Biochemist: The site on this archaeal ArsR family transcriptional regulator mixes greasy helical side chains with lysines and glutamates. How does a nanobody cover the former while accommodating the charges?

The target is MLWDDVSFVLGSPLAKKILIVINESKEPIAPVQISKLTKIQRTNVSKKLIPLVEKKLVICVNPESRKWRFYEITPKGREVLEKLNRMQ

The starting nanobody, numbered sequentially, is EVQLQASGGGFVQPGGSLRLSCAASGYISSSRTIGWFRQAPGKEREFVSAIFGSIEVFTYYADSVKGRFTISRDNSKNTVYLQMNSLRAEDTATYYCAPMSLASLLTRSTSYAYWGQGTQVTVSS

Co-folded model of the target and the binder:
């Protein structure tokens, strides 16, 4: 279960970068800001956010918004990153 | 609060190289964002480069130095380096290092409370 999520993130370089940048943000962060910091195209950021939300590694804090959506890391997402850091 | 000290400046001819060091006086997390800035006489302080991350390392450069400067971190020595190659007269400045937030990095802000002493880099024939 948690290791399935660790395997997913380890096997997806784009998802790993996105999760790390979200974790380092002090405030909820939008896909355009994630794109700027990771140098990943915005459309690919949006695509990778879908499984990250599905696995509950990040959460959209304003899901009903028709404008910019903002994301933050969850405790589960933080735990995944801690396990990845220990595997280095 | 951790204090950062820049060193390694000097005189060099155009086309030459220098490596600057940014040493911390205490423990600093490998995920902490560290930025290099510079200020030439009569000019405003400007962003040069930044580094953050541990699992993945992210680096950022001002357009004017991209391809010539390389930022790196040695966590065992608690030190960030700025390797400056192909130096030009316009790189002449006092160089500073300081901690940054990701918000400051997104805006390339130079508004920080704690600037240490800088190190002078002079590029002249």

Structural biologist: Every structure, gain and loss here is a computed estimate, not a measurement. Each design makes swaps in the nanobody's parent sequence, the best so far, and is compared with it.

Biochemist: Do valine 57 to threonine and alanine 103 to arginine, where neither holds a steady target contact, improve binding?

Structural biologist: Yes, predicted binding improves, and this becomes the parent sequence. Thr57 stays unengaged, but Arg103 in CDR3 forms a salt bridge with the target's Glu27 and hydrogen bonds to Gln33 and the Pro28 backbone. Its reach and charge probably help, though the swaps come together.

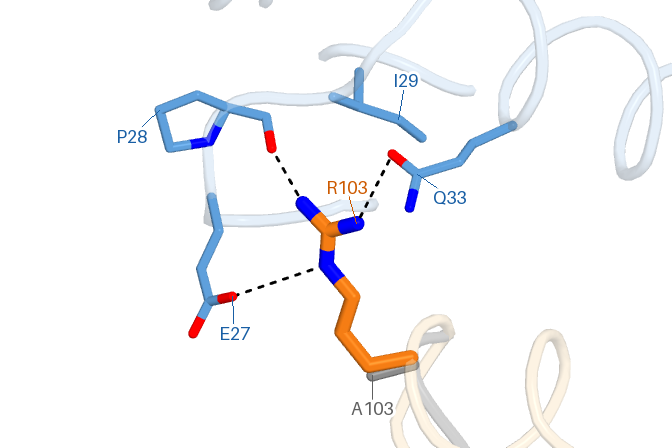
Alanine 103 to arginine near Glu27, Pro28 and Gln33, with the old side chain gray, the new orange and target residues blue. Each close-up shows one of several predicted models, with close polar atoms joined by dashes; the text goes by what most predictions agree on, which may be fewer bonds.

Biochemist: Phe58 in CDR2 lies against the target's Lys17, Val21 and Thr38. Does phenylalanine 58 to tyrosine disrupt association?

Structural biologist: Yes, severely, in the prediction. No reliable pose emerges. The added hydroxyl may lack room or a polar partner.

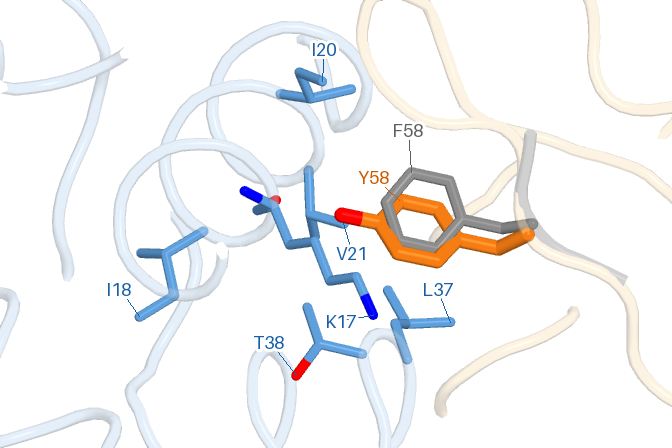
Phenylalanine 58 to tyrosine, overlaid near Lys17, Ile20 and Val21.

Biochemist: Ile55, also in CDR2, meets the target's Ile20, Leu81 and Asn85. How would you classify isoleucine 55 to serine?

Structural biologist: Strongly affinity-reducing, as modelled. The nanobody sits differently, with Ser55 hydrogen bonding to the target's Lys36. Serine presumably cannot fill the hydrophobic patch.

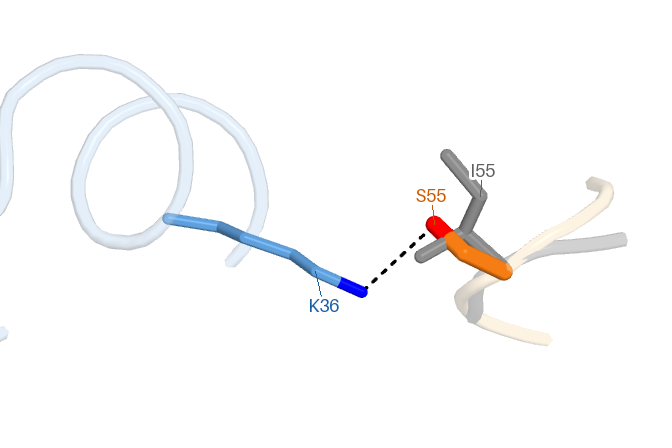
Isoleucine 55 to serine, with the binders overlaid near Lys36.

Biochemist: Thr33 in CDR1 has no lasting target contact. Would threonine 33 to valine hurt binding?

Structural biologist: No, it should help, so the parent sequence takes it. Val33 makes no steady contact either, leaving the gain unexplained.

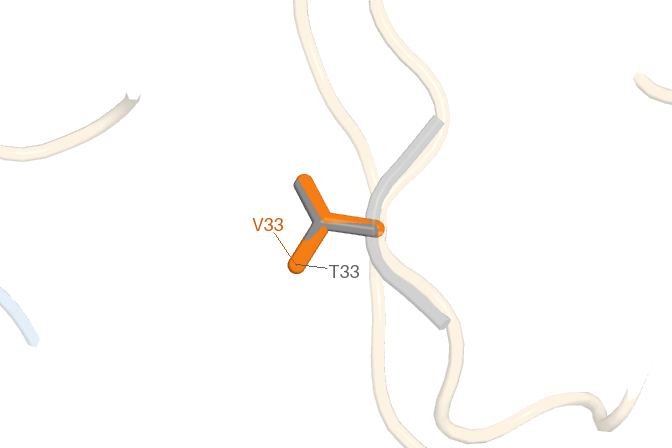
Threonine 33 to valine, with no target residue close enough to draw.

Biochemist: Ser31 grazes the target's Glu24, and Arg103 pairs with Glu27. Do serine 31 to arginine and arginine 103 to isoleucine weaken binding?

Structural biologist: Yes, predicted binding weakens. Arg31 gains a salt bridge with Glu24, while Ile103 only brushes Glu27 and Gln33. The new charge pair may not repay the lost one.

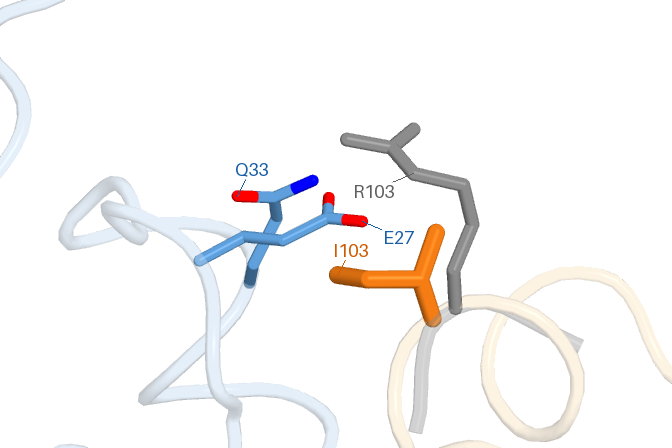
Arginine 103 to isoleucine near Glu27 and Gln33.

Biochemist: Ile55 now contacts the target's Ile20, Leu81, Leu84, Asn85 and Gln88, with a backbone hydrogen bond to Gln88. Does isoleucine 55 to threonine improve binding?

Structural biologist: No, predicted binding worsens. Thr55 keeps Asn85 and Gln88 but loses the hydrophobic partners, although the nanobody's Glu56 gains contact with the target's Lys16 and Ile20. Threonine branches like isoleucine but is probably too short and polar.

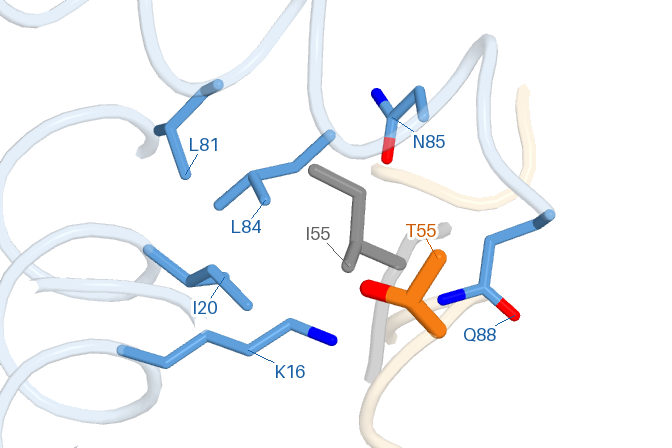
Isoleucine 55 to threonine near Ile20, Leu81, Leu84 and Asn85.

Biochemist: Leu106 in CDR3 rests on the target's Gln33, Lys36 and Leu37. Does leucine 106 to tryptophan disrupt association?

Structural biologist: Yes, predicted association suffers badly, with no dependable pose. The indole may be too bulky against this helix.

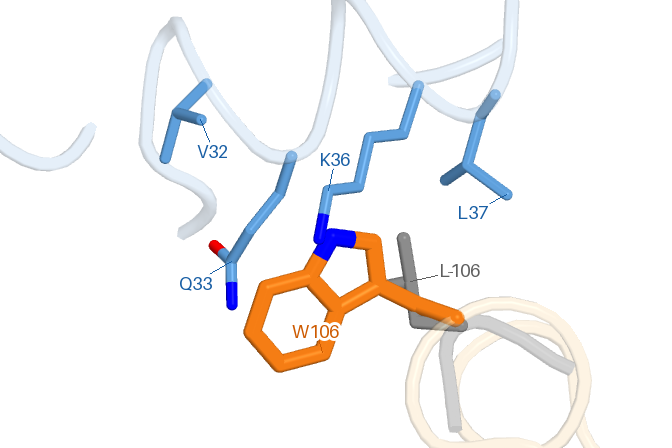
Leucine 106 to tryptophan near Gln33, Lys36 and Leu37.

Biochemist: Ile55 covers its hydrophobic patch, and Leu102 touches the target's Glu24, Ser25 and Leu37. How do isoleucine 55 to serine and leucine 102 to lysine classify?

Structural biologist: Sharply affinity-reducing in the prediction, without a settled pose. Ser55 is already costly alone, so Lys102 cannot be judged separately.

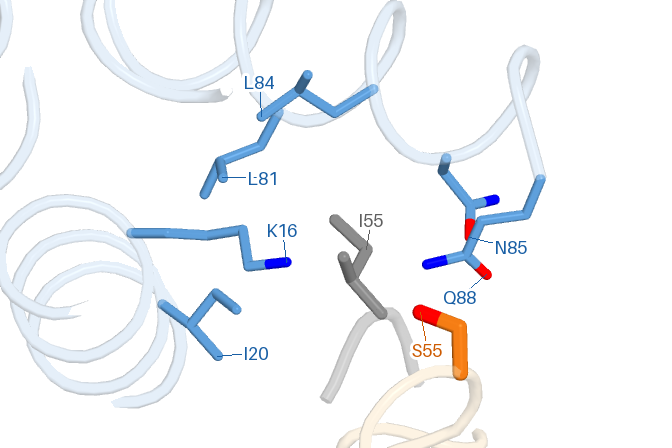
Isoleucine 55 to serine, overlaid near Ile20, Leu81 and Leu84.

Biochemist: Would phenylalanine 58 to tyrosine with leucine 106 to tyrosine hurt? The old residues cover the target's Val21 and Leu37 regions, respectively.

Structural biologist: Yes, they are predicted to hurt greatly, and placement becomes uncertain. Tyr58 could account for that by itself.

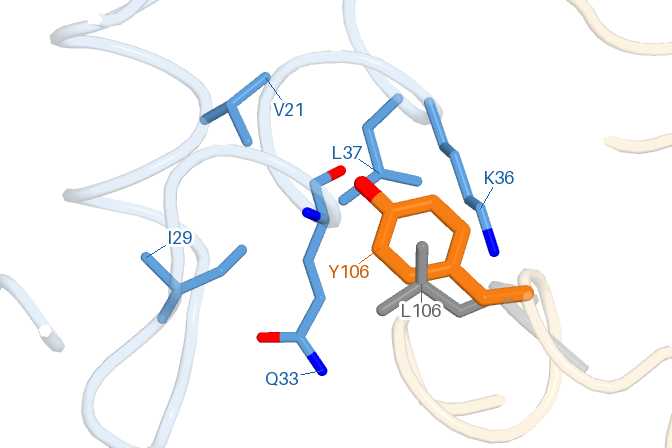
Leucine 106 to tyrosine, overlaid near Gln33, Lys36 and Leu37.

Biochemist: Ser31 skims the target's Glu24, while Arg108 has no steady partner. Do serine 31 to asparagine and arginine 108 to glycine weaken binding?

Structural biologist: No, they strengthen predicted binding, and both enter the parent sequence. Asn31 settles against Glu24 and Gly108 stays unengaged. The nanobody's Arg103 adds packing against Glu27, while its Leu102 loses Ser25. Asparagine's reach or glycine's flexibility might be responsible.

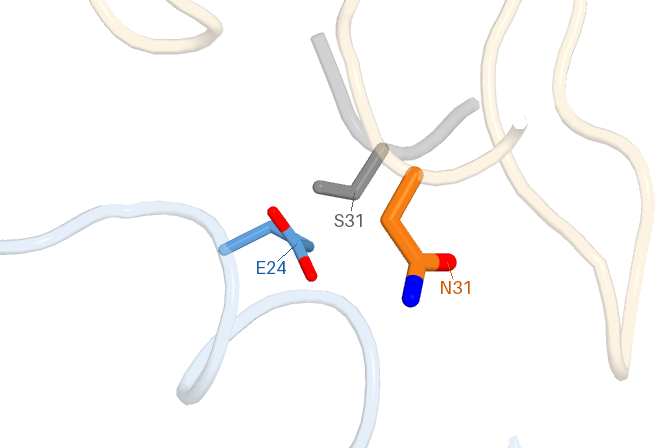
Serine 31 to asparagine beside Glu24.

Biochemist: Phe58 contacts the target's Lys17, Ile20 and Val21, and Leu106 its Gln33, Lys36 and Leu37. Do phenylalanine 58 to tryptophan and leucine 106 to valine improve binding?

Structural biologist: No, computed binding is far worse, with no credible pose. One side chain grows and the other shrinks, and either could spoil the fit.

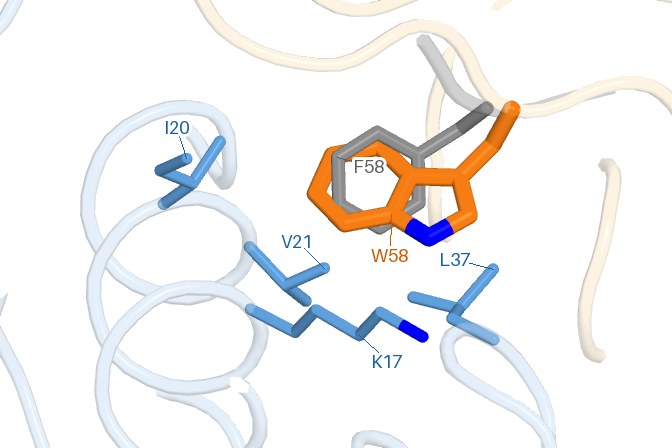
Phenylalanine 58 to tryptophan near Lys17, Ile20 and Val21.

Biochemist: Arg103 engages the target's Glu27 and Pro28 backbone. Does arginine 103 to threonine disrupt association?

Structural biologist: Yes, the predicted loss is large. Thr103 holds no steady contact. This isolates the position and suggests that a long, positive side chain matters there.

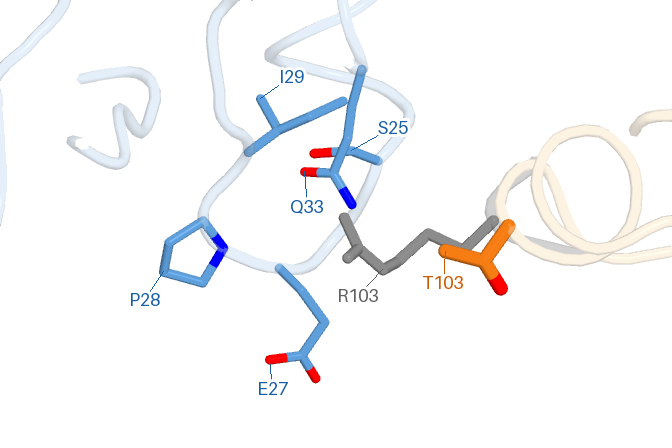
Arginine 103 to threonine near Glu27, Pro28 and Gln33.

Biochemist: Thr59 in CDR2 hydrogen bonds through its backbone to the target's Lys39. How would you classify threonine 59 to proline?

Structural biologist: Heavily affinity-reducing, as computed, with no trustworthy pose. Proline lacks an amide hydrogen and restricts the backbone, either of which could undo that bond.

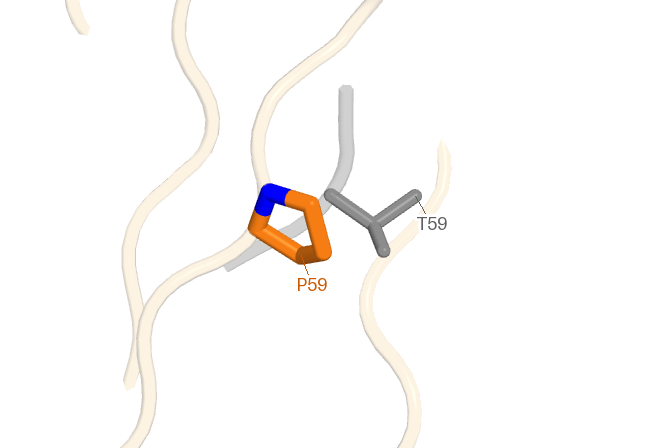
Threonine 59 to proline, with no target residue close enough to draw.

Biochemist: Ile55 now also reaches the target's Lys16, and Leu102 meets its Glu24 and Leu37. Would isoleucine 55 to tyrosine with leucine 102 to serine hurt?

Structural biologist: Yes, a steep loss is predicted, and no clear pose remains. Tyrosine may crowd the patch, or serine may leave Leu37 poorly covered.

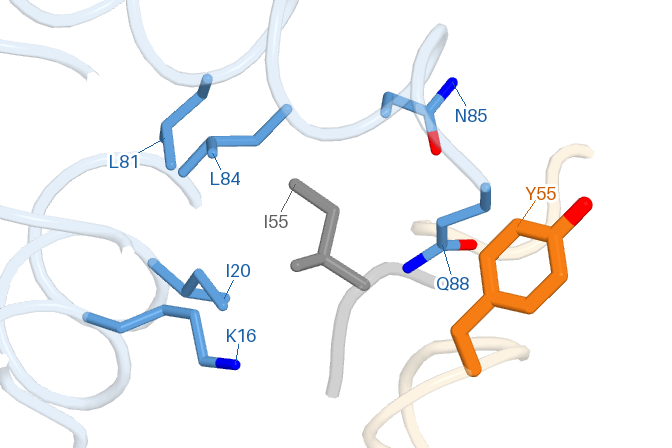
Isoleucine 55 to tyrosine, overlaid near Lys16, Ile20, Leu81 and Leu84.

Biochemist: Does phenylalanine 58 to valine, replacing the ring against the target's Lys17, Ile20 and Val21, weaken binding?

Structural biologist: Yes, greatly, in the model, which finds no convincing pose. With tyrosine also faring badly alone, the site seems to need phenylalanine's particular size and nonpolar shape.

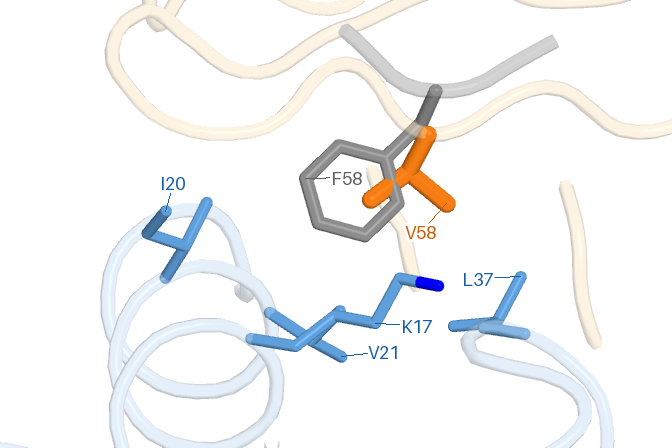
Phenylalanine 58 to valine near Lys17, Ile20 and Val21.

Biochemist: Does isoleucine 55 to proline, at the contact with the target's Ile20, Leu81 and Leu84, improve binding?

Structural biologist: No, predicted binding falls sharply. The pose changes, and Pro55 merely grazes the target's Lys36. Proline probably lacks the reach and may distort the loop.

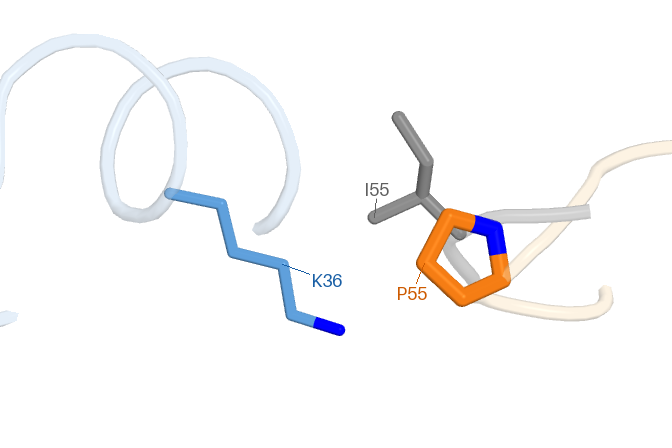
Isoleucine 55 to proline, with the binders overlaid near Lys36.

Biochemist: With Ile55 on that patch and Arg103 on the target's Glu27 and Pro28, do isoleucine 55 to leucine and arginine 103 to tyrosine disrupt association?

Structural biologist: Yes, predicted association weakens. Leu55 retains Ile20, Leu84, Asn85 and Gln88 but loses Lys16, Leu81 and the backbone bond, while Tyr103 has no steady partner. The nanobody's Phe58 gains Thr38, and its Leu106 a backbone hydrogen bond to Lys36. Losing arginine could explain the decline, so leucine's own effect is uncertain.

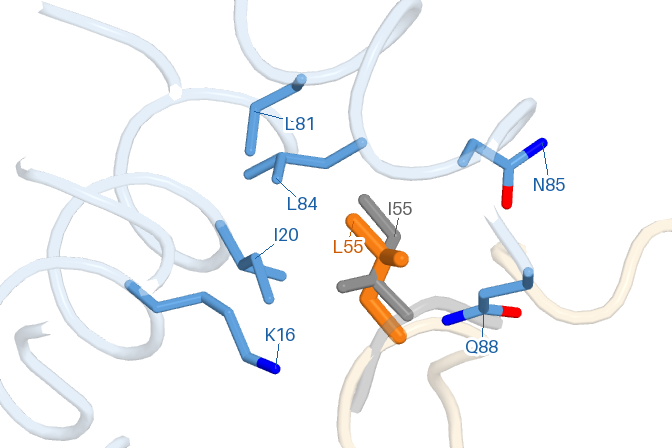
Isoleucine 55 to leucine near Ile20, Leu81, Leu84 and Gln88.

Biochemist: Which design comes out best?

Structural biologist: The one carrying Asn31, Val33, Thr57, Arg103 and Gly108. Its predicted binding is far better than the start's, with a confidently modelled interface.

Its sequence is EVQLQASGGGFVQPGGSLRLSCAASGYISSNRVIGWFRQAPGKEREFVSAIFGSIETFTYYADSVKGRFTISRDNSKNTVYLQMNSLRAEDTATYYCAPMSLRSLLTGSTSYAYWGQGTQVTVSS

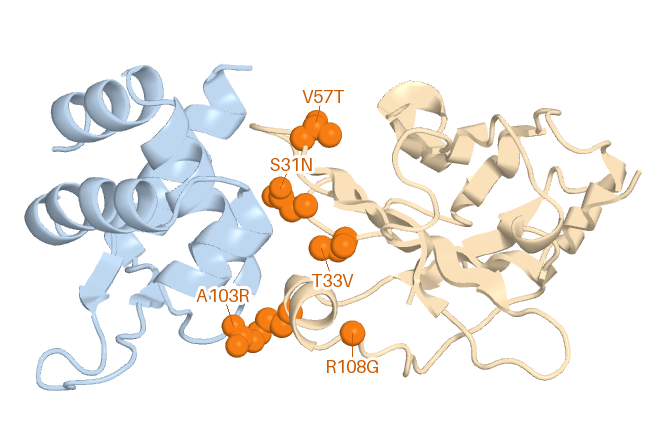
The final complex, with the target pale blue, the binder pale orange and changed side chains as orange spheres.

Biochemist: What does this target want from a binder?

Structural biologist: The predictions favor closely fitted hydrophobic side chains: Ile55 on the target's Ile20, Leu81 and Leu84, Phe58 on its Ile20 and Val21, and Leu106 on its Leu37. The nanobody's Tyr60, Leu102 and Leu105 also cover Leu37, though none is varied alone.

Around these, the models favor polar partners: Arg103 for the target's Glu27, and a backbone at position 59 that can bond to its Lys39. The nanobody's Glu56 pairs with Lys16, Ser54 bonds to Asn85, and Asn31 and Phe52 lie against Glu24, although their separate contributions are untested.

The predictions argue against small or polar residues at 55, replacing Phe58, tryptophan at 106, proline at 55 or 59, and giving up the long, positive side chain at 103.